Minibinder variants against a MobA-like NTP transferase domain protein

The target is a MobA-like NTP transferase domain-containing protein from Actinomycetes, and the sequence shown may be one domain of it. Its site consists of a strand open to backbone pairing, together with the neighboring loops and helices.

Target sequence: MPLSSPPRVRGLVLAAGAGRRMGGPKALLPAPGGGTLVEAAIRLLREGGCDTVTVVVGAQAAEVRAVVERLQPTAAGAAGPDLEVVECPEWDEGMGASLRAGLRHLRHHADAAAGAPVEAVLVTLVDLPDLTPAVVHRLLAPPAGGHREVTWRRELRRAAYDGAPGHPALIGRDFWDATIESAVGDRGAREVYRTHPHQLVECGDLATGRDVDTREEAGSWGLPSAERSRE

Starting binder, 81 residues: MSLIEQVIEEFEEEYDVDSEELESDDPDAVKVRVYVKGEKGGVLITVMENQYGWSGEDEEEAREIAEKFFEKYLEVKRRRQ

The two are predicted to dock like this:
Amino acid sequence: MPLSSPPRVRGLVLAAGAGRRMGGPKALLPAPGGGTLVEAAIRLLREGGCDTVTVVVGAQAAEVRAVVERLQPTAAGAAGPDLEVVECPEWDEGMGASLRAGLRHLRHHADAAAGAPVEAVLVTLVDLPDLTPAVVHRLLAPPAGGHREVTWRRELRRAAYDGAPGHPALIGRDFWDATIESAVGDRGAREVYRTHPHQLVECGDLATGRDVDTREEAGSWGLPSAERSRE
Amino acid sequence: MSLIEQVIEEFEEEYDVDSEELESDDPDAVKVRVYVKGEKGGVLITVMENQYGWSGEDEEEAREIAEKFFEKYLEVKRRRQ
Repeated sequence: MPLSSPPRVRGLVLAAGAGRRMGGPKALLPAPGGGTLVEAAIRLLREGGCDTVTVVVGAQAAEVRAVVERLQPTAAGAAGPDLEVVECPEWDEGMGASLRAGLRHLRHHADAAAGAPVEAVLVTLVDLPDLTPAVVHRLLAPPAGGHREVTWRRELRRAAYDGAPGHPALIGRDFWDATIESAVGDRGAREVYRTHPHQLVECGDLATGRDVDTREEAGSWGLPSAERSRE
Repeated sequence: MSLIEQVIEEFEEEYDVDSEELESDDPDAVKVRVYVKGEKGGVLITVMENQYGWSGEDEEEAREIAEKFFEKYLEVKRRRQ
């Protein structure tokens, strides 16, 4: 049973980084279930209830875009196309540039939307292939006690794996300006996390949260994609 | 006394609190777990380097308590500068 649509939570896949050892895009690495890591991330979000997705590309952007655009065309809604690609030419500066590019794009569309505007993003990385749609579903769940509507634009959530914070992460629209202003270098939402506590949503029963480049914890916000490999 | 130890000590003046330090060489790991007994259920505040996460049995109460803990953190941090 699909979830009812939450009010405009949009998936944001950070697919701009280069591979650890070769400088090519992680997005194009093979996924365990077939296809590429970027395709797996899109499916993960959609199957977990995040029907609209923006993918940020950078390293070898044309090739990554071609893979994403090969997926079934989707109708555009009030908040823009159901699946779209945003290019980040500054991807080499780190994850902060990629996150900023995605948020600037979505802020522009959300401000212009006539219908139900995007109120939050659910951010994920391409190098987390053992995440499950159940993790996404849990992050999109309304609060316990359920009689009031979720004010998504004010939410700040991170998946946790046995208490260790990781991805995906939900960033409400009220935090987008601060994130855009402070997302420099390889540090993503670091200033937001320093100025406001975030909800940890335990998902260790559902997934490990590990990425393909490490065998330990999933990355925290601010971990650079390619630049965390040897410099 | 560390910053987080002082924060916990001052927070205990208002709340029933227990805490657990975690040994880790990983700079990104959880450093301290702070357990707060709320009126509507337990609240867990998870302390990492310069960041605070929260969870709880009643989400509205847990958010409120976590925000008060963070306000105490900022207050103590300011005094120590």

All structures and outcomes described here are computational predictions, and none has been tested in the laboratory.

At the start, the binder's fourth strand pairs through Tyr52 and Trp54 with the backbone of target His198 and Leu200. From the binder's second helix, Glu59 reaches target Pro143 and Gln199, Arg63 forms a salt bridge with target Glu155, and Phe70 lies near target Pro197. Each candidate is compared with the parent sequence, meaning the best design up to that point.

1. Y52I, in the binder's fourth strand, ranks better than the starting design. Tyr52 offers only backbone pairing with target His198. Ile52 keeps this, adds further backbone hydrogen bonding to His198 and rests against target Pro197. Elsewhere, binder Gln51 gains contact with target Arg194, while binder Thr46 leaves target Leu200. A branched, nonpolar side chain plausibly suits both the strand and the proline ring. The swap is carried forward.

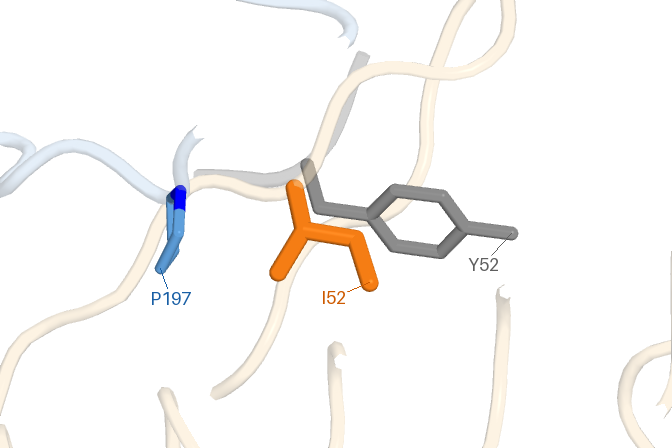
Y52I beside target Pro197, with the old side chain in gray, the new one in orange and target residues in blue. The close-ups each come from a single predicted structure, whose polar contacts are dashed; the discussion ignores those that don't recur across predictions.

2. I52T is predicted to impair binding. Threonine preserves the backbone hydrogen bonds to target His198 but loses the contact with Pro197, and several other contacts rearrange. Both residues are beta-branched, so the difference probably lies in isoleucine's larger nonpolar surface. The parent sequence keeps Ile52.

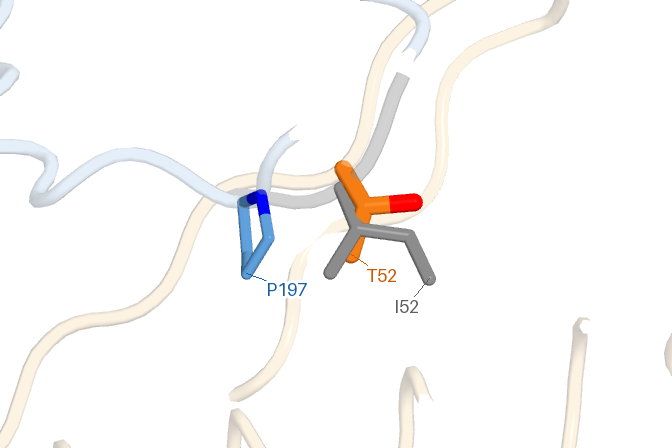
I52T, shown with target Pro197.

3. N50Y, in the binder loop before the fourth strand, ranks about level with the parent sequence. Asn50 only grazes target Tyr193 and Arg194, whereas tyrosine lies against Arg194. Binder Gln51 meanwhile loses its own contact with that arginine, so the gain and loss may cancel. The swap is not retained.

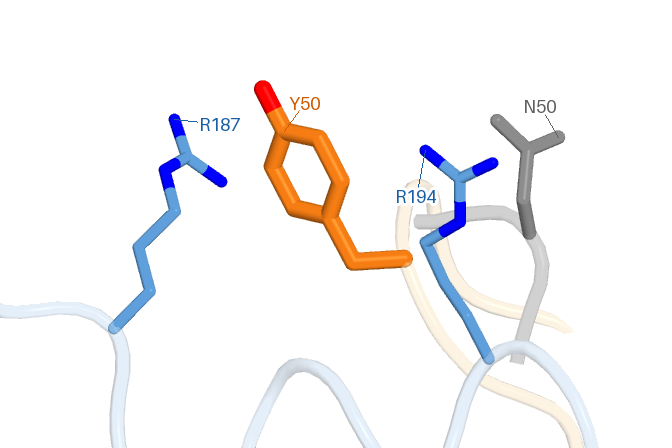
N50Y with target Arg187 and Arg194.

4. W54L/S55V/E57F is expected to give a far weaker binder. In the parent sequence, Trp54 covers target Pro197, His198 and Gln199, while Ser55 and Glu57 just brush target Leu200 and Ala144, respectively. The candidate cannot be placed reliably on the target, so its contacts are unknown. Losing the broad indole ring is a plausible cause, but the three swaps cannot be judged separately here. None is kept.

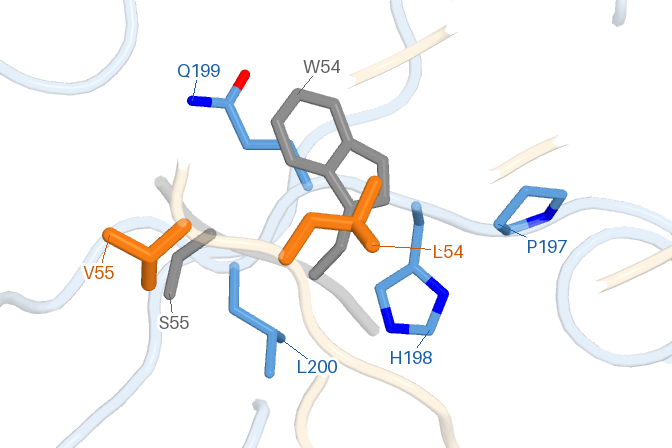
W54L and S55V overlaid on the parent pose, with target Pro197, His198, Gln199 and Leu200.

5. E59M, in the binder's second helix, ranks far worse. Glu59 sits against target Pro143 and hydrogen bonds to Gln199, and with methionine no dependable binding arrangement emerges. Methionine has similar reach but lacks the carboxylate, which suggests that this spot needs a good hydrogen bond acceptor. The parent sequence stands.

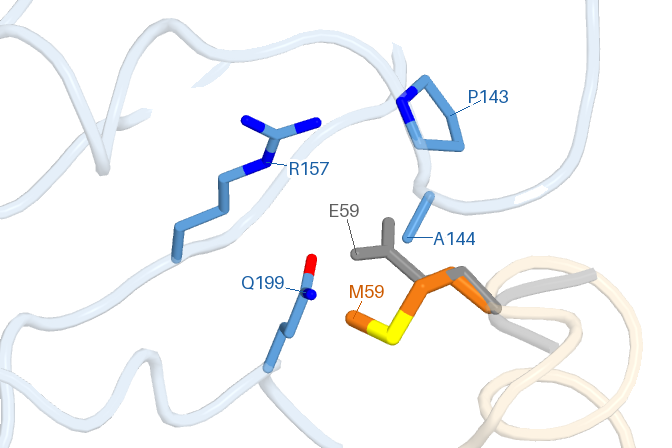
E59M overlaid on the parent pose, among target Pro143, Ala144, Arg157 and Gln199.

6. F70S leaves predicted binding essentially unchanged. On the binder's second helix, Phe70 spans target Thr195, His196 and Pro197. Serine retains the Pro197 contact and hydrogen bonds to the backbone of target Arg194. Binder Asn50 also gains a hydrogen bond to Arg194, although binder Lys77 brings a like charge close to it. The aromatic ring appears dispensable, but the swap is not adopted.

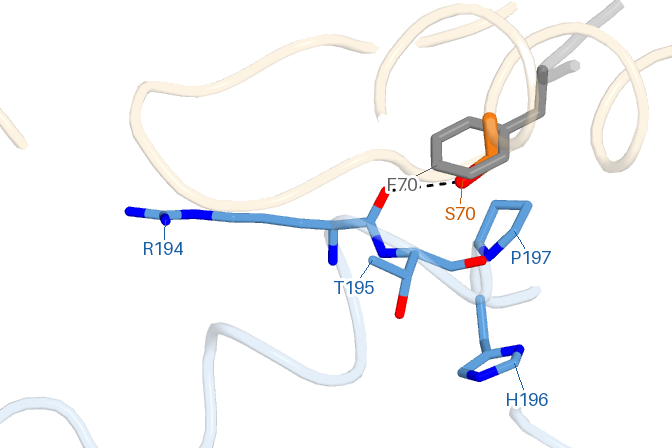
F70S beside target Arg194, Thr195, His196 and Pro197.

7. E57W is predicted to impair binding severely. Glu57 lies in the binder loop after the fourth strand and makes only glancing contact with target Ala144, yet the tryptophan candidate has no reliable modelled position. The contacts do not explain this loss. It does caution against blaming candidate 4 on W54L alone, since that candidate also has an aromatic residue at position 57. Glu57 stays.

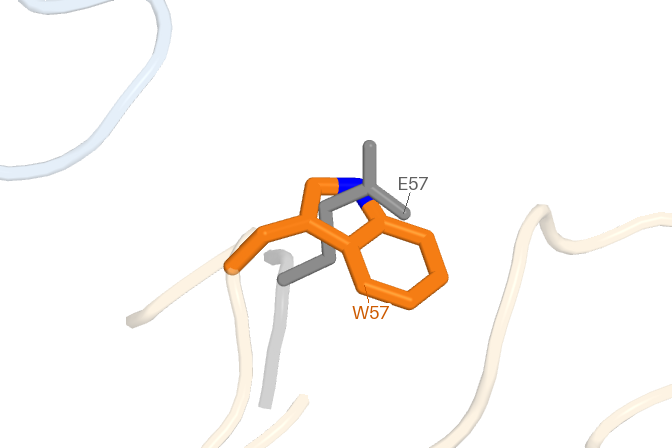
E57W, with no target residue near enough to be drawn.

8. D26H, in another binder loop, ranks far below the parent sequence. Asp26 has no persistent contact with the target, and the histidine candidate's placement is uncertain. An effect on loop shape or overall charge is possible, but direct contacts offer no explanation. The swap is dropped.

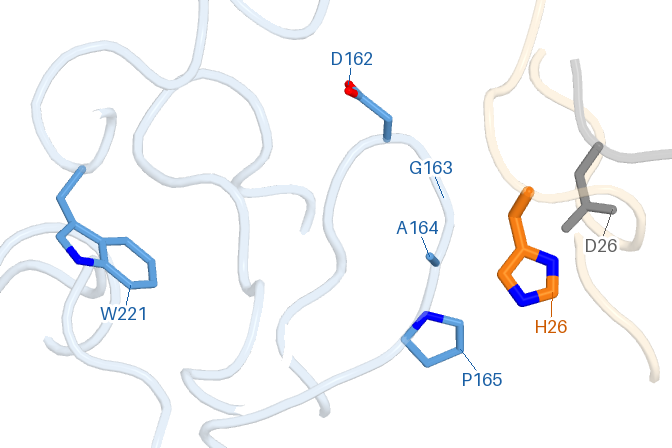
D26H with target Asp162, Gly163, Ala164, Pro165 and Trp221.

9. N50D is predicted to improve binding. Where Asn50 merely skims the target, Asp50 lies against target Arg194 and forms a salt bridge with it. Binder Thr46 regains target Leu200, and binder Glu59 moves from target Pro143 to Ala144. Aspartate is close to asparagine in size, and tyrosine brings no benefit here, so negative charge beside this arginine-bearing helix is the likely advantage. Asp50 joins Ile52 in the parent sequence.

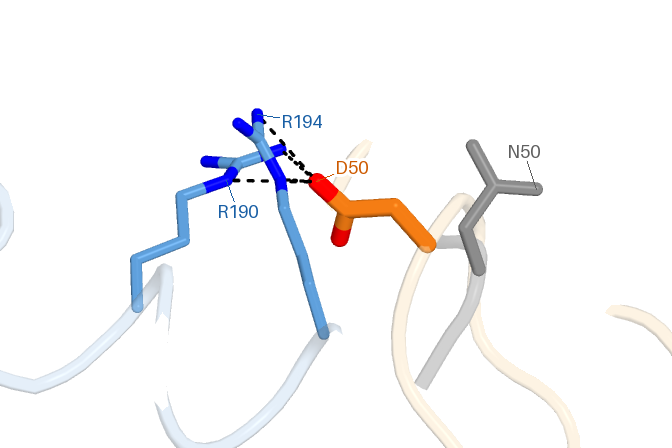
N50D with target Arg190 and Arg194.

10. V30P/E59D/F70Q is expected to make a stronger binder. In a binder loop, Val30 scarcely reaches target Gly163, while Pro30 settles against Gly163 and Ala164. Asp59 keeps glutamate's contacts with target Ala144 and Gln199, adds Pro143 and forms hydrogen bonds with the Ala144 backbone, perhaps because a shorter side chain lets the main chains approach. Gln70 gives up target Thr195 and His196, retains Pro197 and hydrogen bonds to the Arg194 backbone, much as serine does in candidate 6. Binder Ala66 and Glu67 also come against Pro197. No single swap can be credited, and all three are carried forward.

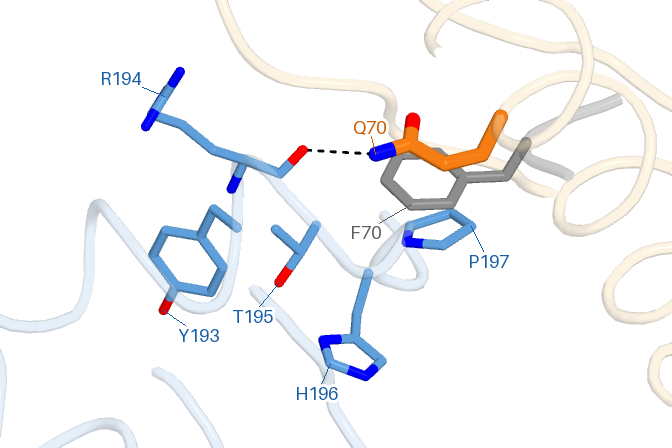
F70Q with target Tyr193, Arg194, Thr195, His196 and Pro197.

11. Q51Y/W54N/R63N ranks far worse. In the parent sequence, Gln51 hydrogen bonds to target Arg158 and touches Tyr193 and His198, while Trp54 covers target Pro197 through Gln199. Binder Arg63 pairs with target Glu155 and hydrogen bonds to the Arg154 backbone. The candidate yields no trustworthy complex. It replaces a polar amide, a large ring and a positive charge together, and any of these losses could matter. The swaps are set aside.

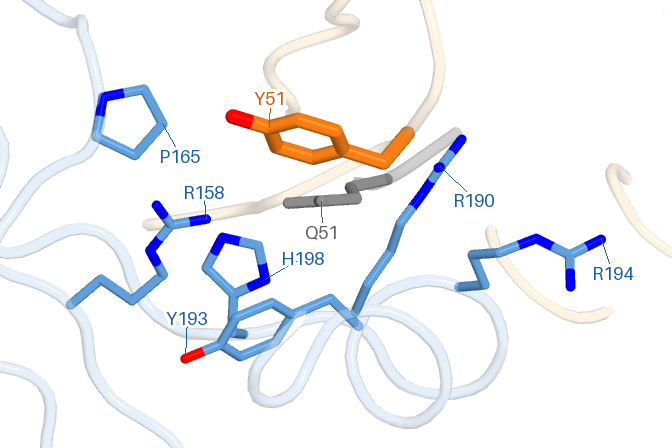
Q51Y overlaid on the parent pose, with target Arg158, Pro165, Arg190, Tyr193, Arg194 and His198.

12. With W54A/D58Q/R63K, the candidate is expected to be a much weaker binder. Ala54 keeps the backbone pairing with target His198 and Leu200 but loses tryptophan's packing across Pro197 through Gln199. Lys63 retains the salt bridge to target Glu155 without arginine's bond to the Arg154 backbone, and Gln58 loses aspartate's faint loop contact with target Ala144 and Gly145. The binder shifts, and its Ile52 no longer pairs backbone to backbone with His198. The missing ring is a reasonable suspect, though its effect is not isolated. The parent sequence is unchanged.

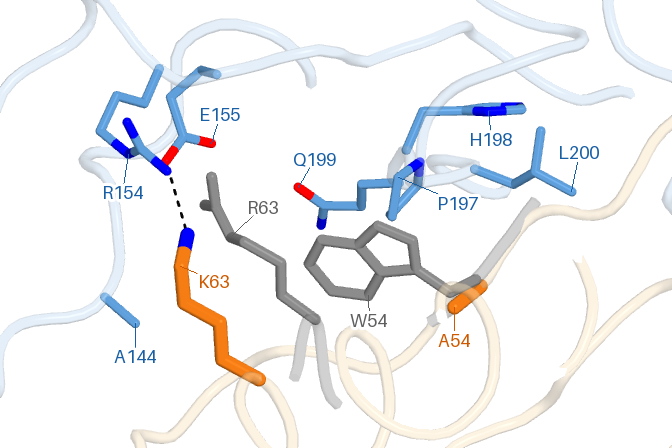
W54A and R63K with target Ala144, Arg154, Glu155 and Pro197 through Leu200.

13. G53H, in the binder's fourth strand, is predicted to impair binding greatly. Gly53 hardly meets target His198 and Leu200, whereas histidine presses against both, and binder Thr46 loses its contact with Leu200. The new side chain may crowd the paired strands more than it helps them. Gly53 is retained.

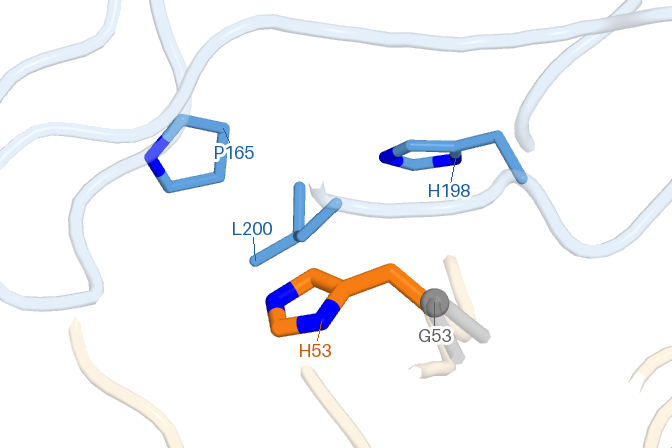
G53H with target Pro165, His198 and Leu200.

14. G53R also ranks far worse. Glycine's light contact with target His198 and Leu200 gives way to a complex too uncertain to interpret. With both a ring and a long, flexible side chain faring badly, limited space is the simplest inference, although small replacements are untested. The swap is not kept.

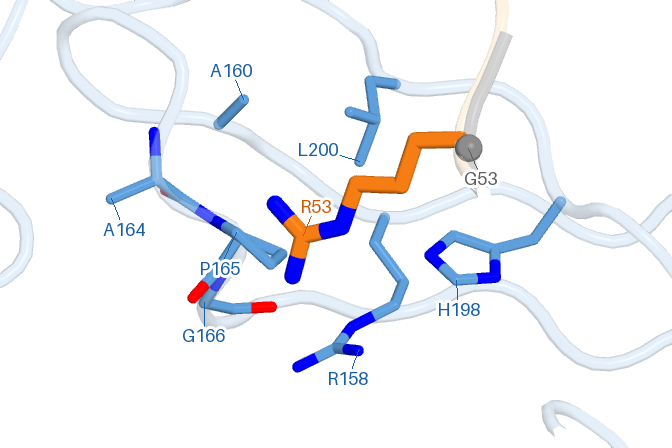
G53R overlaid on the parent pose, with target residues including Arg158, Pro165, His198 and Leu200.

15. D50E ranks about the same as the parent sequence. In that design, Asp50 forms its salt bridge with target Arg190 and leans on Arg194. Glu50 keeps only the Arg194 contact, which suggests that negative charge near these arginines matters more than one particular pairing. Asp50 remains.

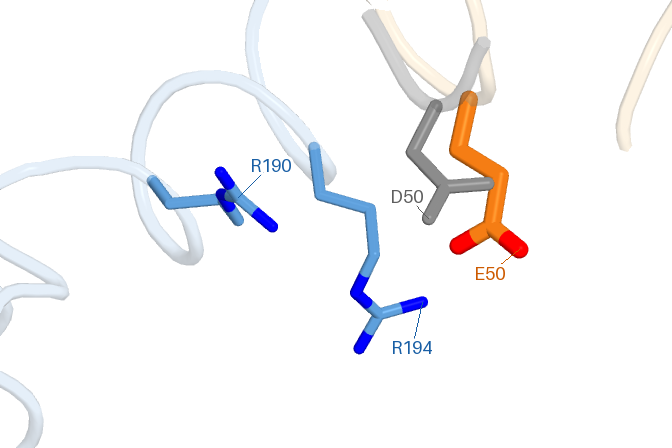
D50E with target Arg190 and Arg194.

The best design overall is candidate 10, which carries V30P/N50D/Y52I/E59D/F70Q. It ranks far better than the start, and its interface is predicted with confidence.

Final sequence: MSLIEQVIEEFEEEYDVDSEELESDDPDAPKVRVYVKGEKGGVLITVMEDQIGWSGEDDEEAREIAEKFQEKYLEVKRRRQ

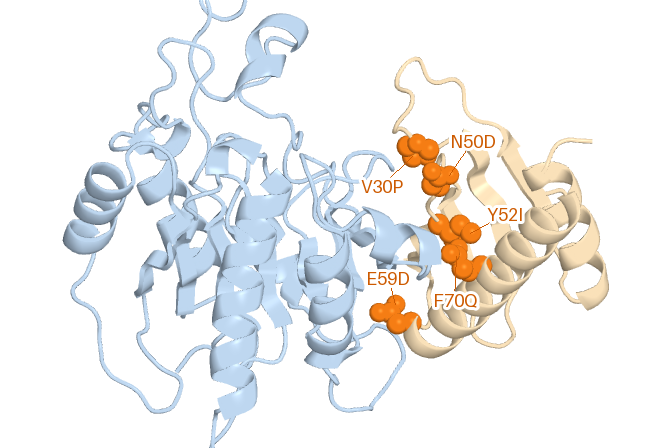
The whole final complex, with the target in pale blue, the binder in pale orange and side chains that differ from the start as orange spheres.

For this target, the predictions favor a binder strand that pairs with the backbone of target His198 and Leu200. Isoleucine is preferred to tyrosine or threonine at binder position 52, although its contact with target Pro197 does not persist in the final design. Glycine is favored at 53, and tryptophan at 54 to cover target Pro197 through Gln199. Every candidate lacking that tryptophan ranks far worse, but each also carries other swaps.

Around the strand, the predictions favor an acidic residue at binder position 50, facing target Arg190 and Arg194, and a carboxylate at 59 to hydrogen bond with target Gln199. The best design also sets Pro30 against target Gly163 and Ala164, Gln51 against target Arg158, and Arg63 against target Glu155, though none of these is tested alone. Binder position 70 accepts a polar side chain that stays in touch with target Pro197. The swaps to avoid are bulky residues at 53, methionine at 59, tryptophan at 57 and histidine at 26, even though the last two positions show little or no contact with the target.